# Substitutions in a minibinder against FliT

The starting design is an 87-residue minibinder with three helices, modelled with its second helix lying against the helices of the flagellar protein FliT from Xanthomonadaceae.

Starting design: MEKEIKEAEKILNEIIKSDNPPAAVLANDLLGAIEIILGFPPPMFSEEKIDEAFERADKYLDKLEKLGKKKKAKKLKKLLKKIKKLR

Target: MTHAATPAVPALPEAQVRAAMHAQQWELAIELLAEHDRVLRETLGSEKLSGLSAEPWRDLLAQQQALLADLVVMRDETAAVLARMGRERRGALAYRSLAG

The two are predicted to dock like this:
């Protein structure tokens, strides 16, 4: 069983997605993933799935899982920052005097 | 909406663990969309990008039906419809 060089499983744009996330370009990261998703769906729609090697799909799955784990960490860090900023703003507005 | 998201994640993880690698890839991709785009609190994403994500999700579920996951894909379609209404 040869690796599928011709009907290749689309390469995940990991580096571009991570760079976009580090630059706070969340919508660019989504656009990169959406384009990969489109190509992936076309690959599955245009190929006979019987007889396909499972190994490239398992490799892609592992890459997706690693990327998703990293994205979730970045999401959680961003959410924590936003929640802290919201509480600090509300706390400052709610207290007229902090002279203690 | 948290209940609906958790149930969708449960179903997607079942597909991911099944012995059907193309279906697992699509399910994991949709799981990522749910966790990052559809469930992540705004304002990080425009309404246009969120709407596009729901449209892509529906196309993924059509593919999962063709890959032998019809029952689970129909459950997911109902859950995503509820998630879209509740957001």

Every structure and binding outcome here comes from computation, not experiment.

The binder's helix 2 covers a largely hydrophobic surface that includes target W57, L61 and L68. The following loop sets binder F40 against target R75 and binder F45 against target W26. Helix 3 runs past FliT's charged E27, E31, D37 and R41. Each step modifies the current lead, the best design so far.

## V25T, F45W and S46K

Binder V25 rests on target W57, L60 and L61, binder F45 on target W26 and I30, and binder S46 hydrogen-bonds to target E27. What happens when all three change?

The combination is expected to reduce affinity, so the starting design stays. The variant cannot be placed reliably on FliT, leaving no contacts to explain the loss. A hydroxyl in a hydrophobic patch, a larger ring or the missing serine hydroxyl could each contribute.

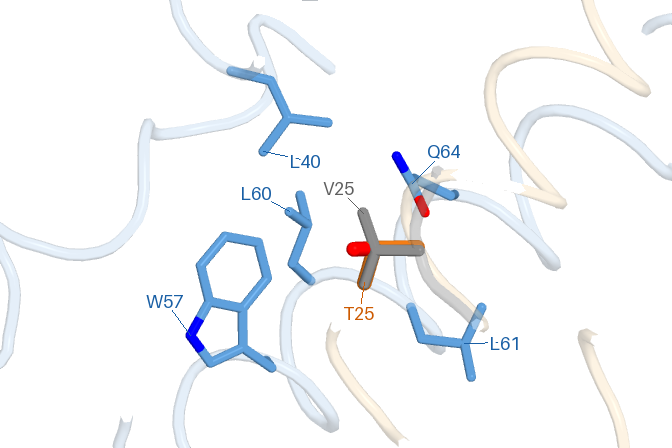
Binder V25T, with the old side chain gray and the new one orange, beside target L40, W57, L60, L61 and Q64 in blue. These views use one predicted model apiece and draw its polar contacts as dashes; a bond that most other predictions lack is treated as absent in the text.

## V25N, F45D and K63G

Binder V25 and F45 both cover hydrophobic patches, while binder K63 only grazes target R41, L44 and G45. How do asparagine, aspartate and glycine fare?

They are expected to reduce affinity sharply and are dropped. Again no dependable bound structure emerges. Burying polar groups is probably costly, and glycine may loosen helix 3, but these effects cannot be separated.

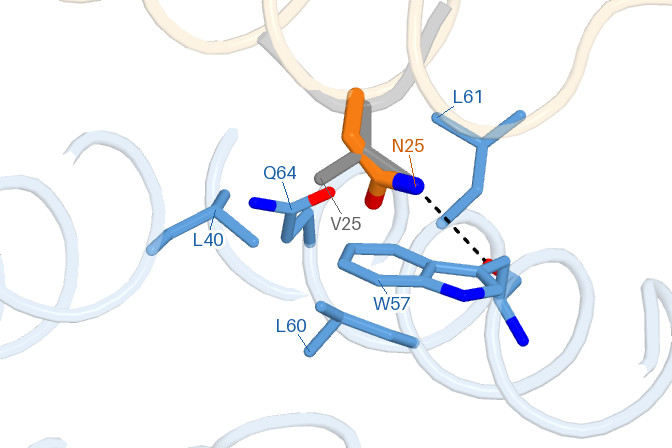
Binder V25N with target L40, W57, L60, L61 and Q64.

## Y60E

In helix 3, binder Y60 lies against target D37 and R41, hydrogen-bonding to the aspartate. What does glutamate do here?

This substitution is expected to enhance affinity greatly, and the variant becomes the current lead. Binder E60 touches target D37 without the hydrogen bond, and their like charges hardly explain a gain. Elsewhere, binder V25 gains a backbone hydrogen bond to target Q64, binder N28 meets that same glutamine, and binder D29 meets target D37. Removing the bulky ring plausibly lets helix 2 settle closer.

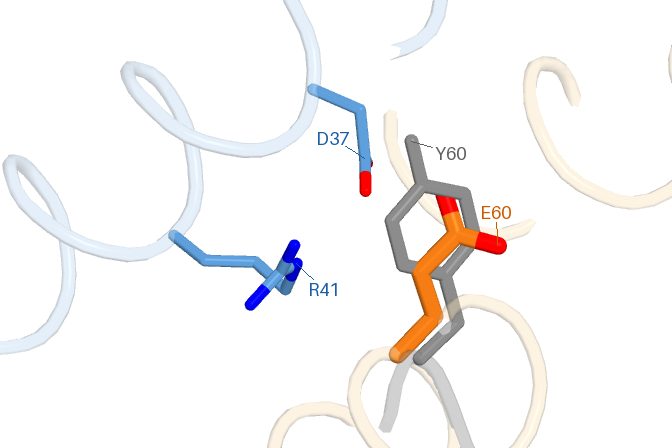
Binder Y60E with target D37 and R41.

## V25I, K59W and E60Q

Binder V25 now sits among target L40, W57, L60 and L61, while binder K59 and E60 touch target R41 and D37, respectively. What follows from two larger side chains and a neutral amide?

A large reduction in affinity is expected, and the current lead stands. Binder I25 keeps the hydrophobic contacts and touches target Q64 without the backbone hydrogen bond. Binder W59 still meets target R41, and binder Q60 hydrogen-bonds to target D37. Contacts with target Q64, W26 and T78 disappear elsewhere, suggesting that added bulk shifts the binder, though no single substitution can be blamed.

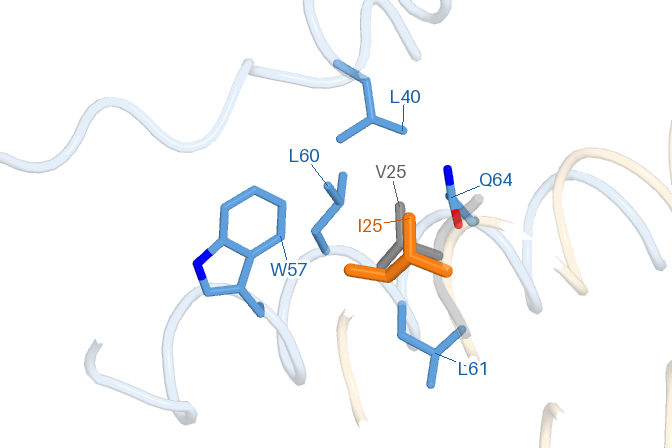
Binder V25I with target L40, W57, L60, L61 and Q64.

## G39K, F40M and M44I

Binder G39 ends helix 2, just brushing target R75. In the loop, binder F40 contacts target W26, R75 and T78, and binder M44 contacts target W26. How does reshaping this corner turn out?

Together the substitutions are expected to enhance affinity, and all three join the current lead. Binder K39 and M40 keep their predecessors' partners, while binder I44 also reaches target T78 and L82. That broader loop contact may outweigh binder L31 leaving target L68, although the credit belongs to the set.

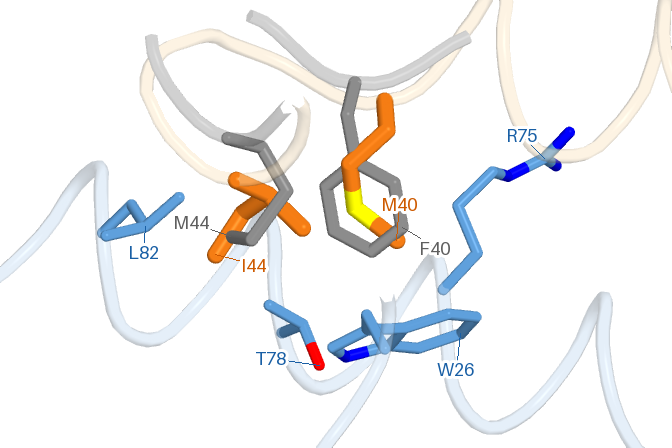
Binder F40M and M44I with target W26, R75, T78 and L82.

## K39L

Binder K39 scarcely reaches target R75. Does removing its positive charge matter?

Predicted affinity is essentially unchanged, so lysine stays. Leucine makes equally little contact, which probably explains the tolerance. Gains elsewhere, including a salt bridge from binder R56 to target D37, bring no clear benefit.

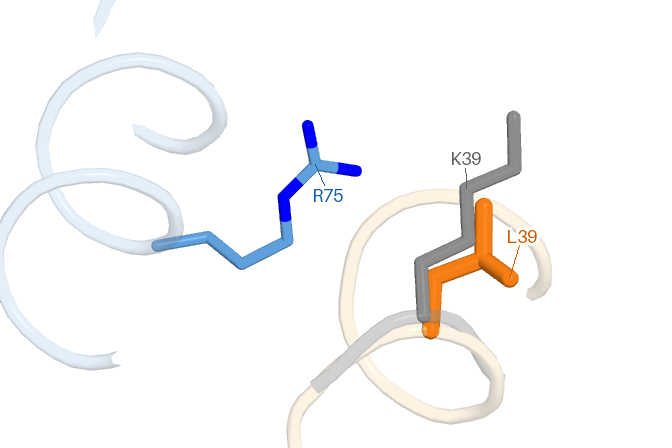
Binder K39L with target R75.

## K63A

Binder K63 now leans on target R41 and L44. What comes of trimming it to alanine?

Affinity is expected to hold steady, and the current lead is kept. Alanine only skims target R41, suggesting that the lysine's contacts contribute little overall.

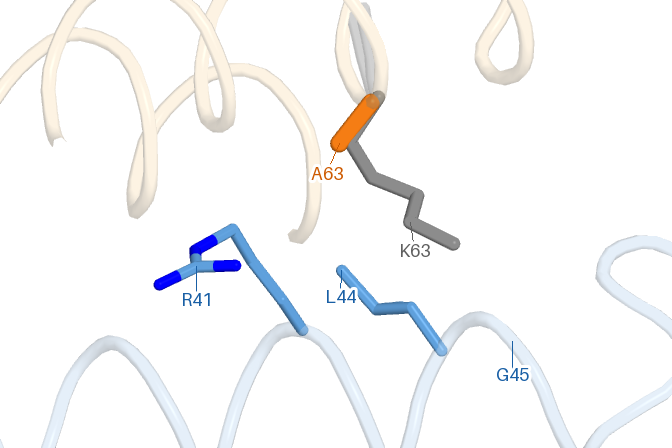
Binder K63A with target R41, L44 and G45.

## I34V, I37V and P43G

Binder I37 in helix 2 touches target I30, whereas binder I34 and P43 have no lasting contact with FliT. What if all three shrink?

No real change in affinity is predicted, and none is retained. Binder V37 still reaches target I30 and the other two remain off the interface, so the useful packing seems preserved.

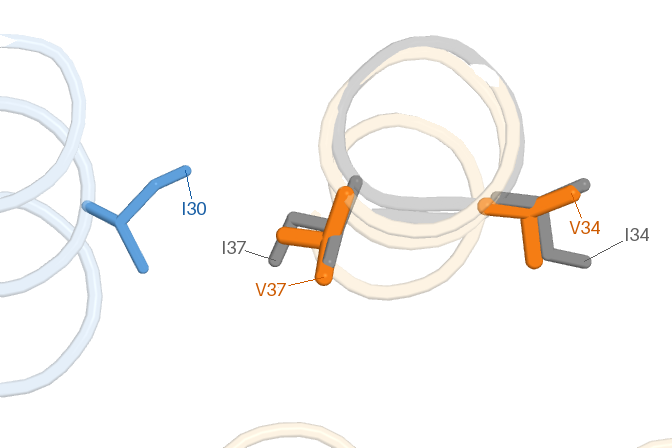
Binder I37V and I34V with target I30.

## I16H

Binder I16 in helix 1 now makes only glancing contact with target L61 and Q65. How does histidine compare?

It is expected to reduce affinity strongly, so isoleucine remains. Histidine rests on target L61 and hydrogen-bonds to target Q65, but binder D29 and K63 lose their packing against target D37 and L44. These shifts do not readily explain so large a loss; the polar ring may disturb how the binder sits.

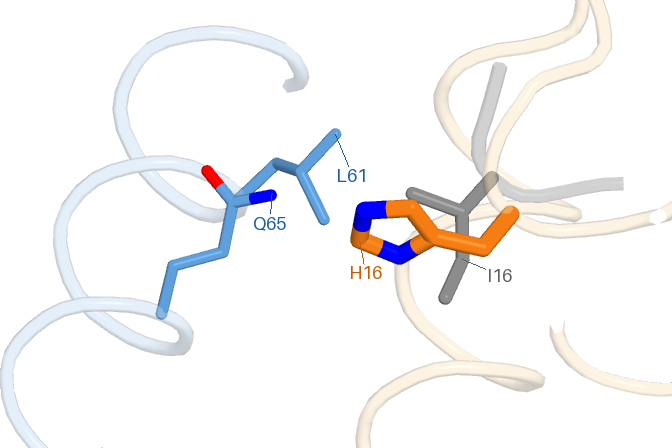
Binder I16H with target L61 and Q65.

## G32V

Binder G32 in helix 2 lies just within reach of target L68. What does adding a branched side chain do?

Valine is expected to reduce affinity and is discarded. It presses against target L68, and its neighbours gain contacts, but binder E35 loses its backbone hydrogen bond to target R75, and binder P22 and D29 lose packing too. Glycine likely allows a close approach that valine obstructs.

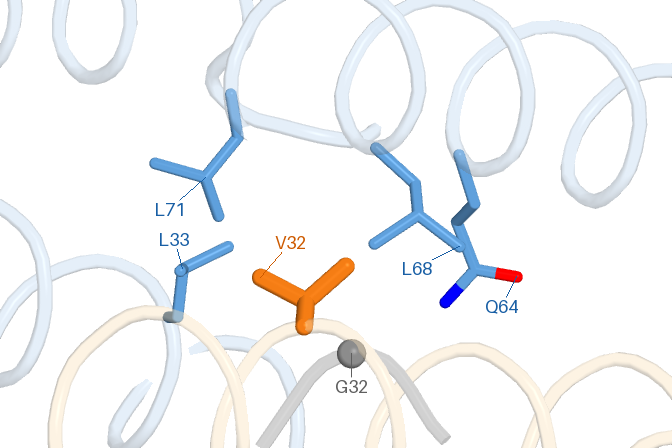
Binder G32V with target L33, Q64, L68 and L71.

## D29R

Binder D29 sits against the similarly charged target D37. What is the effect of reversing the binder's charge?

Expected affinity stays about level, and aspartate is kept. Arginine hydrogen-bonds to target H36, Q64 and the backbone of target L33. The cost of confining and desolvating a long charged side chain may cancel those gains.

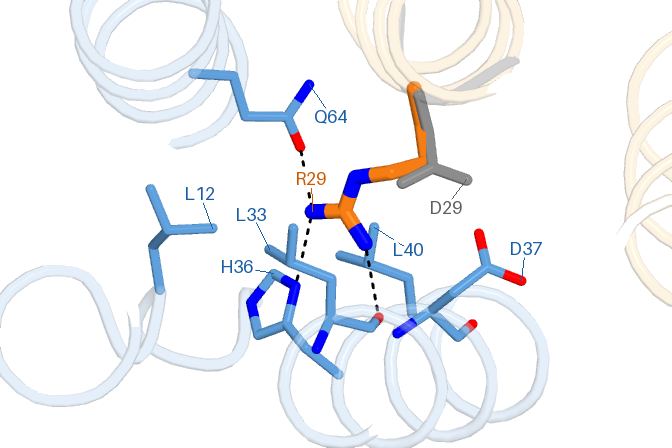
Binder D29R with target L33, H36, D37 and Q64.

## F45I, K49Y and L67M

Binder F45 contacts target W26, E27 and I30. Binder K49 touches target E27 and forms a salt bridge with target E31, while binder L67 meets target L49. How does replacing all three play out?

The step is expected to leave affinity much as it is and is not adopted. Binder I45 keeps only target I30, but binder Y49 adds contact there and hydrogen-bonds to target E31, and binder M67 adds target L44. Gains and losses may balance.

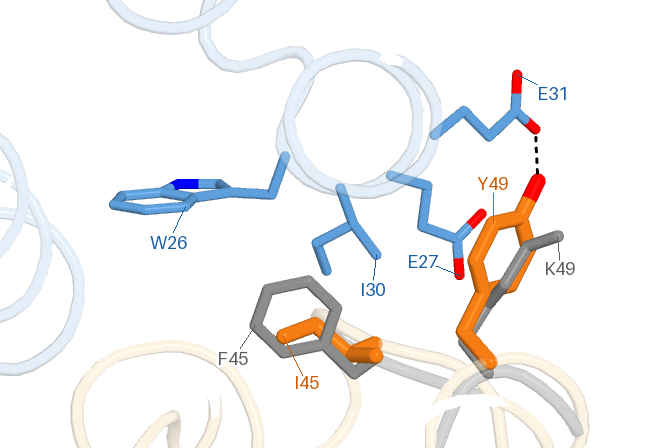
Binder K49Y and F45I with target W26, E27, I30 and E31.

## E60I

Binder E60 lies against target D37, acid beside acid. What happens with a nonpolar replacement?

The two designs have similar predicted affinity, so glutamate stays. Isoleucine also touches target D37. This suggests that the gain from Y60E owes more to losing tyrosine than to acquiring a charge.

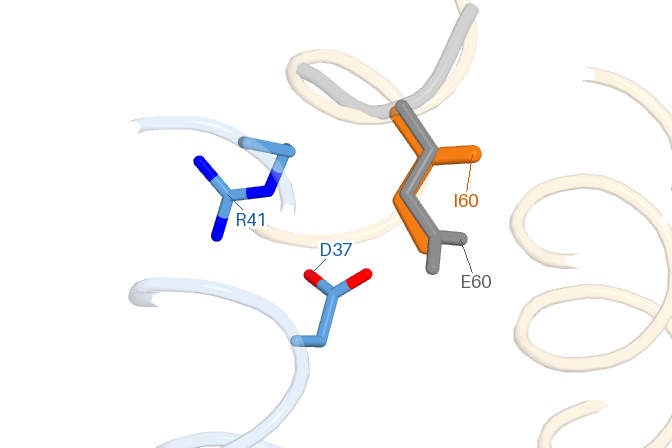
Binder E60I with target D37 and R41.

## K63I

Binder K63 runs alongside target R41 and L44. Does a branched hydrophobic residue change things?

Affinity is expected to be about the same, and lysine remains. Isoleucine keeps both contacts. With alanine also tolerated, this position appears undemanding.

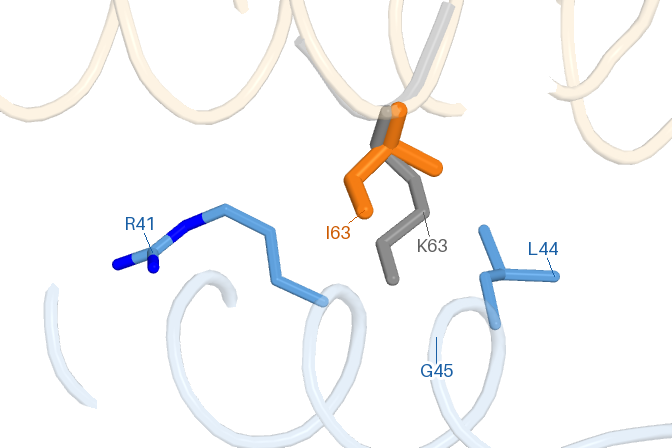
Binder K63I with target R41, L44 and G45.

## E35Q

Binder E35 holds target R75 through a salt bridge and a backbone hydrogen bond. What does neutralizing it do?

Little effect on affinity is expected, and the current lead stands. Glutamine loses the salt bridge but keeps the backbone bond. The bridge may be dispensable, or offset by a new one between binder R56 and target D37.

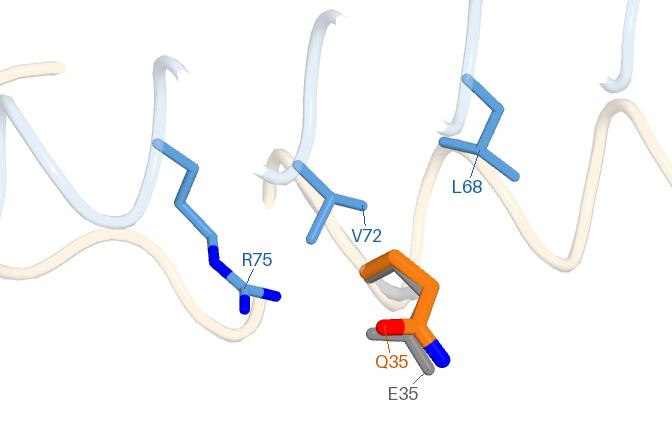
Binder E35Q with target L68, V72 and R75.

## P41V

In the loop, binder P41 rests on target A79 and L82. How does valine fare?

Predicted affinity hardly moves, and proline is retained. Valine merely brushes target A79, and binder I44 loses target T78 and L82. Binder P42 now meets that leucine, perhaps compensating.

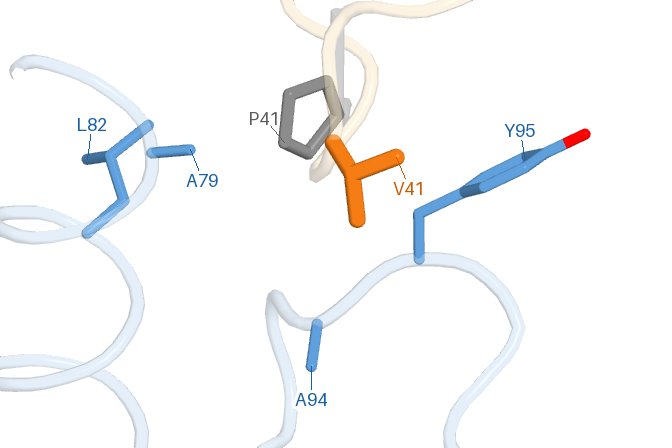
Binder P41V with target A79, L82, A94 and Y95.

## The resulting design

The best design carries G39K, F40M, M44I and Y60E, which together are expected to enhance affinity greatly over the start. Its interface is predicted with confidence.

Final sequence: MEKEIKEAEKILNEIIKSDNPPAAVLANDLLGAIEIILKMPPPIFSEEKIDEAFERADKELDKLEKLGKKKKAKKLKKLLKKIKKLR

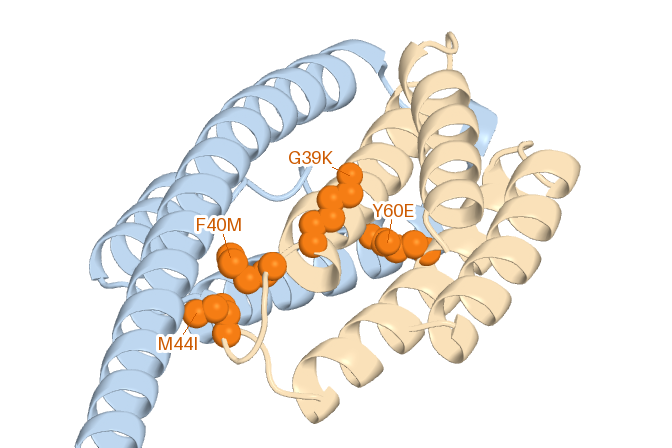
The whole final complex, with the target pale blue, the binder pale orange and side chains that differ from the start as orange spheres.

## What FliT wants from a binder

The predictions favor a close-fitting, largely hydrophobic helix 2. Binder P21, P22, V25 and L26 cover the patch around target L40, W57 and L61, while binder I36 meets target W26, L68, L71 and V72. Backbone hydrogen bonds link binder V25 and E35 to target Q64 and R75.

In the binder's loop, the favored design has nonpolar M40, I44 and F45 around target W26, with binder S46 bonding to target E27. At binder position 60, glutamate or isoleucine is preferred to tyrosine. Binder positions 29, 35, 39 and 63 tolerate the charge changes tried, suggesting that fit matters more than charge pairing.

The predictions argue against histidine at binder position 16 and valine in place of binder G32. Keeping binder V25 is prudent, although its polar and larger replacements are tested only alongside other substitutions. A new local contact is a poor reason to add bulk if the rest of the modelled interface loosens.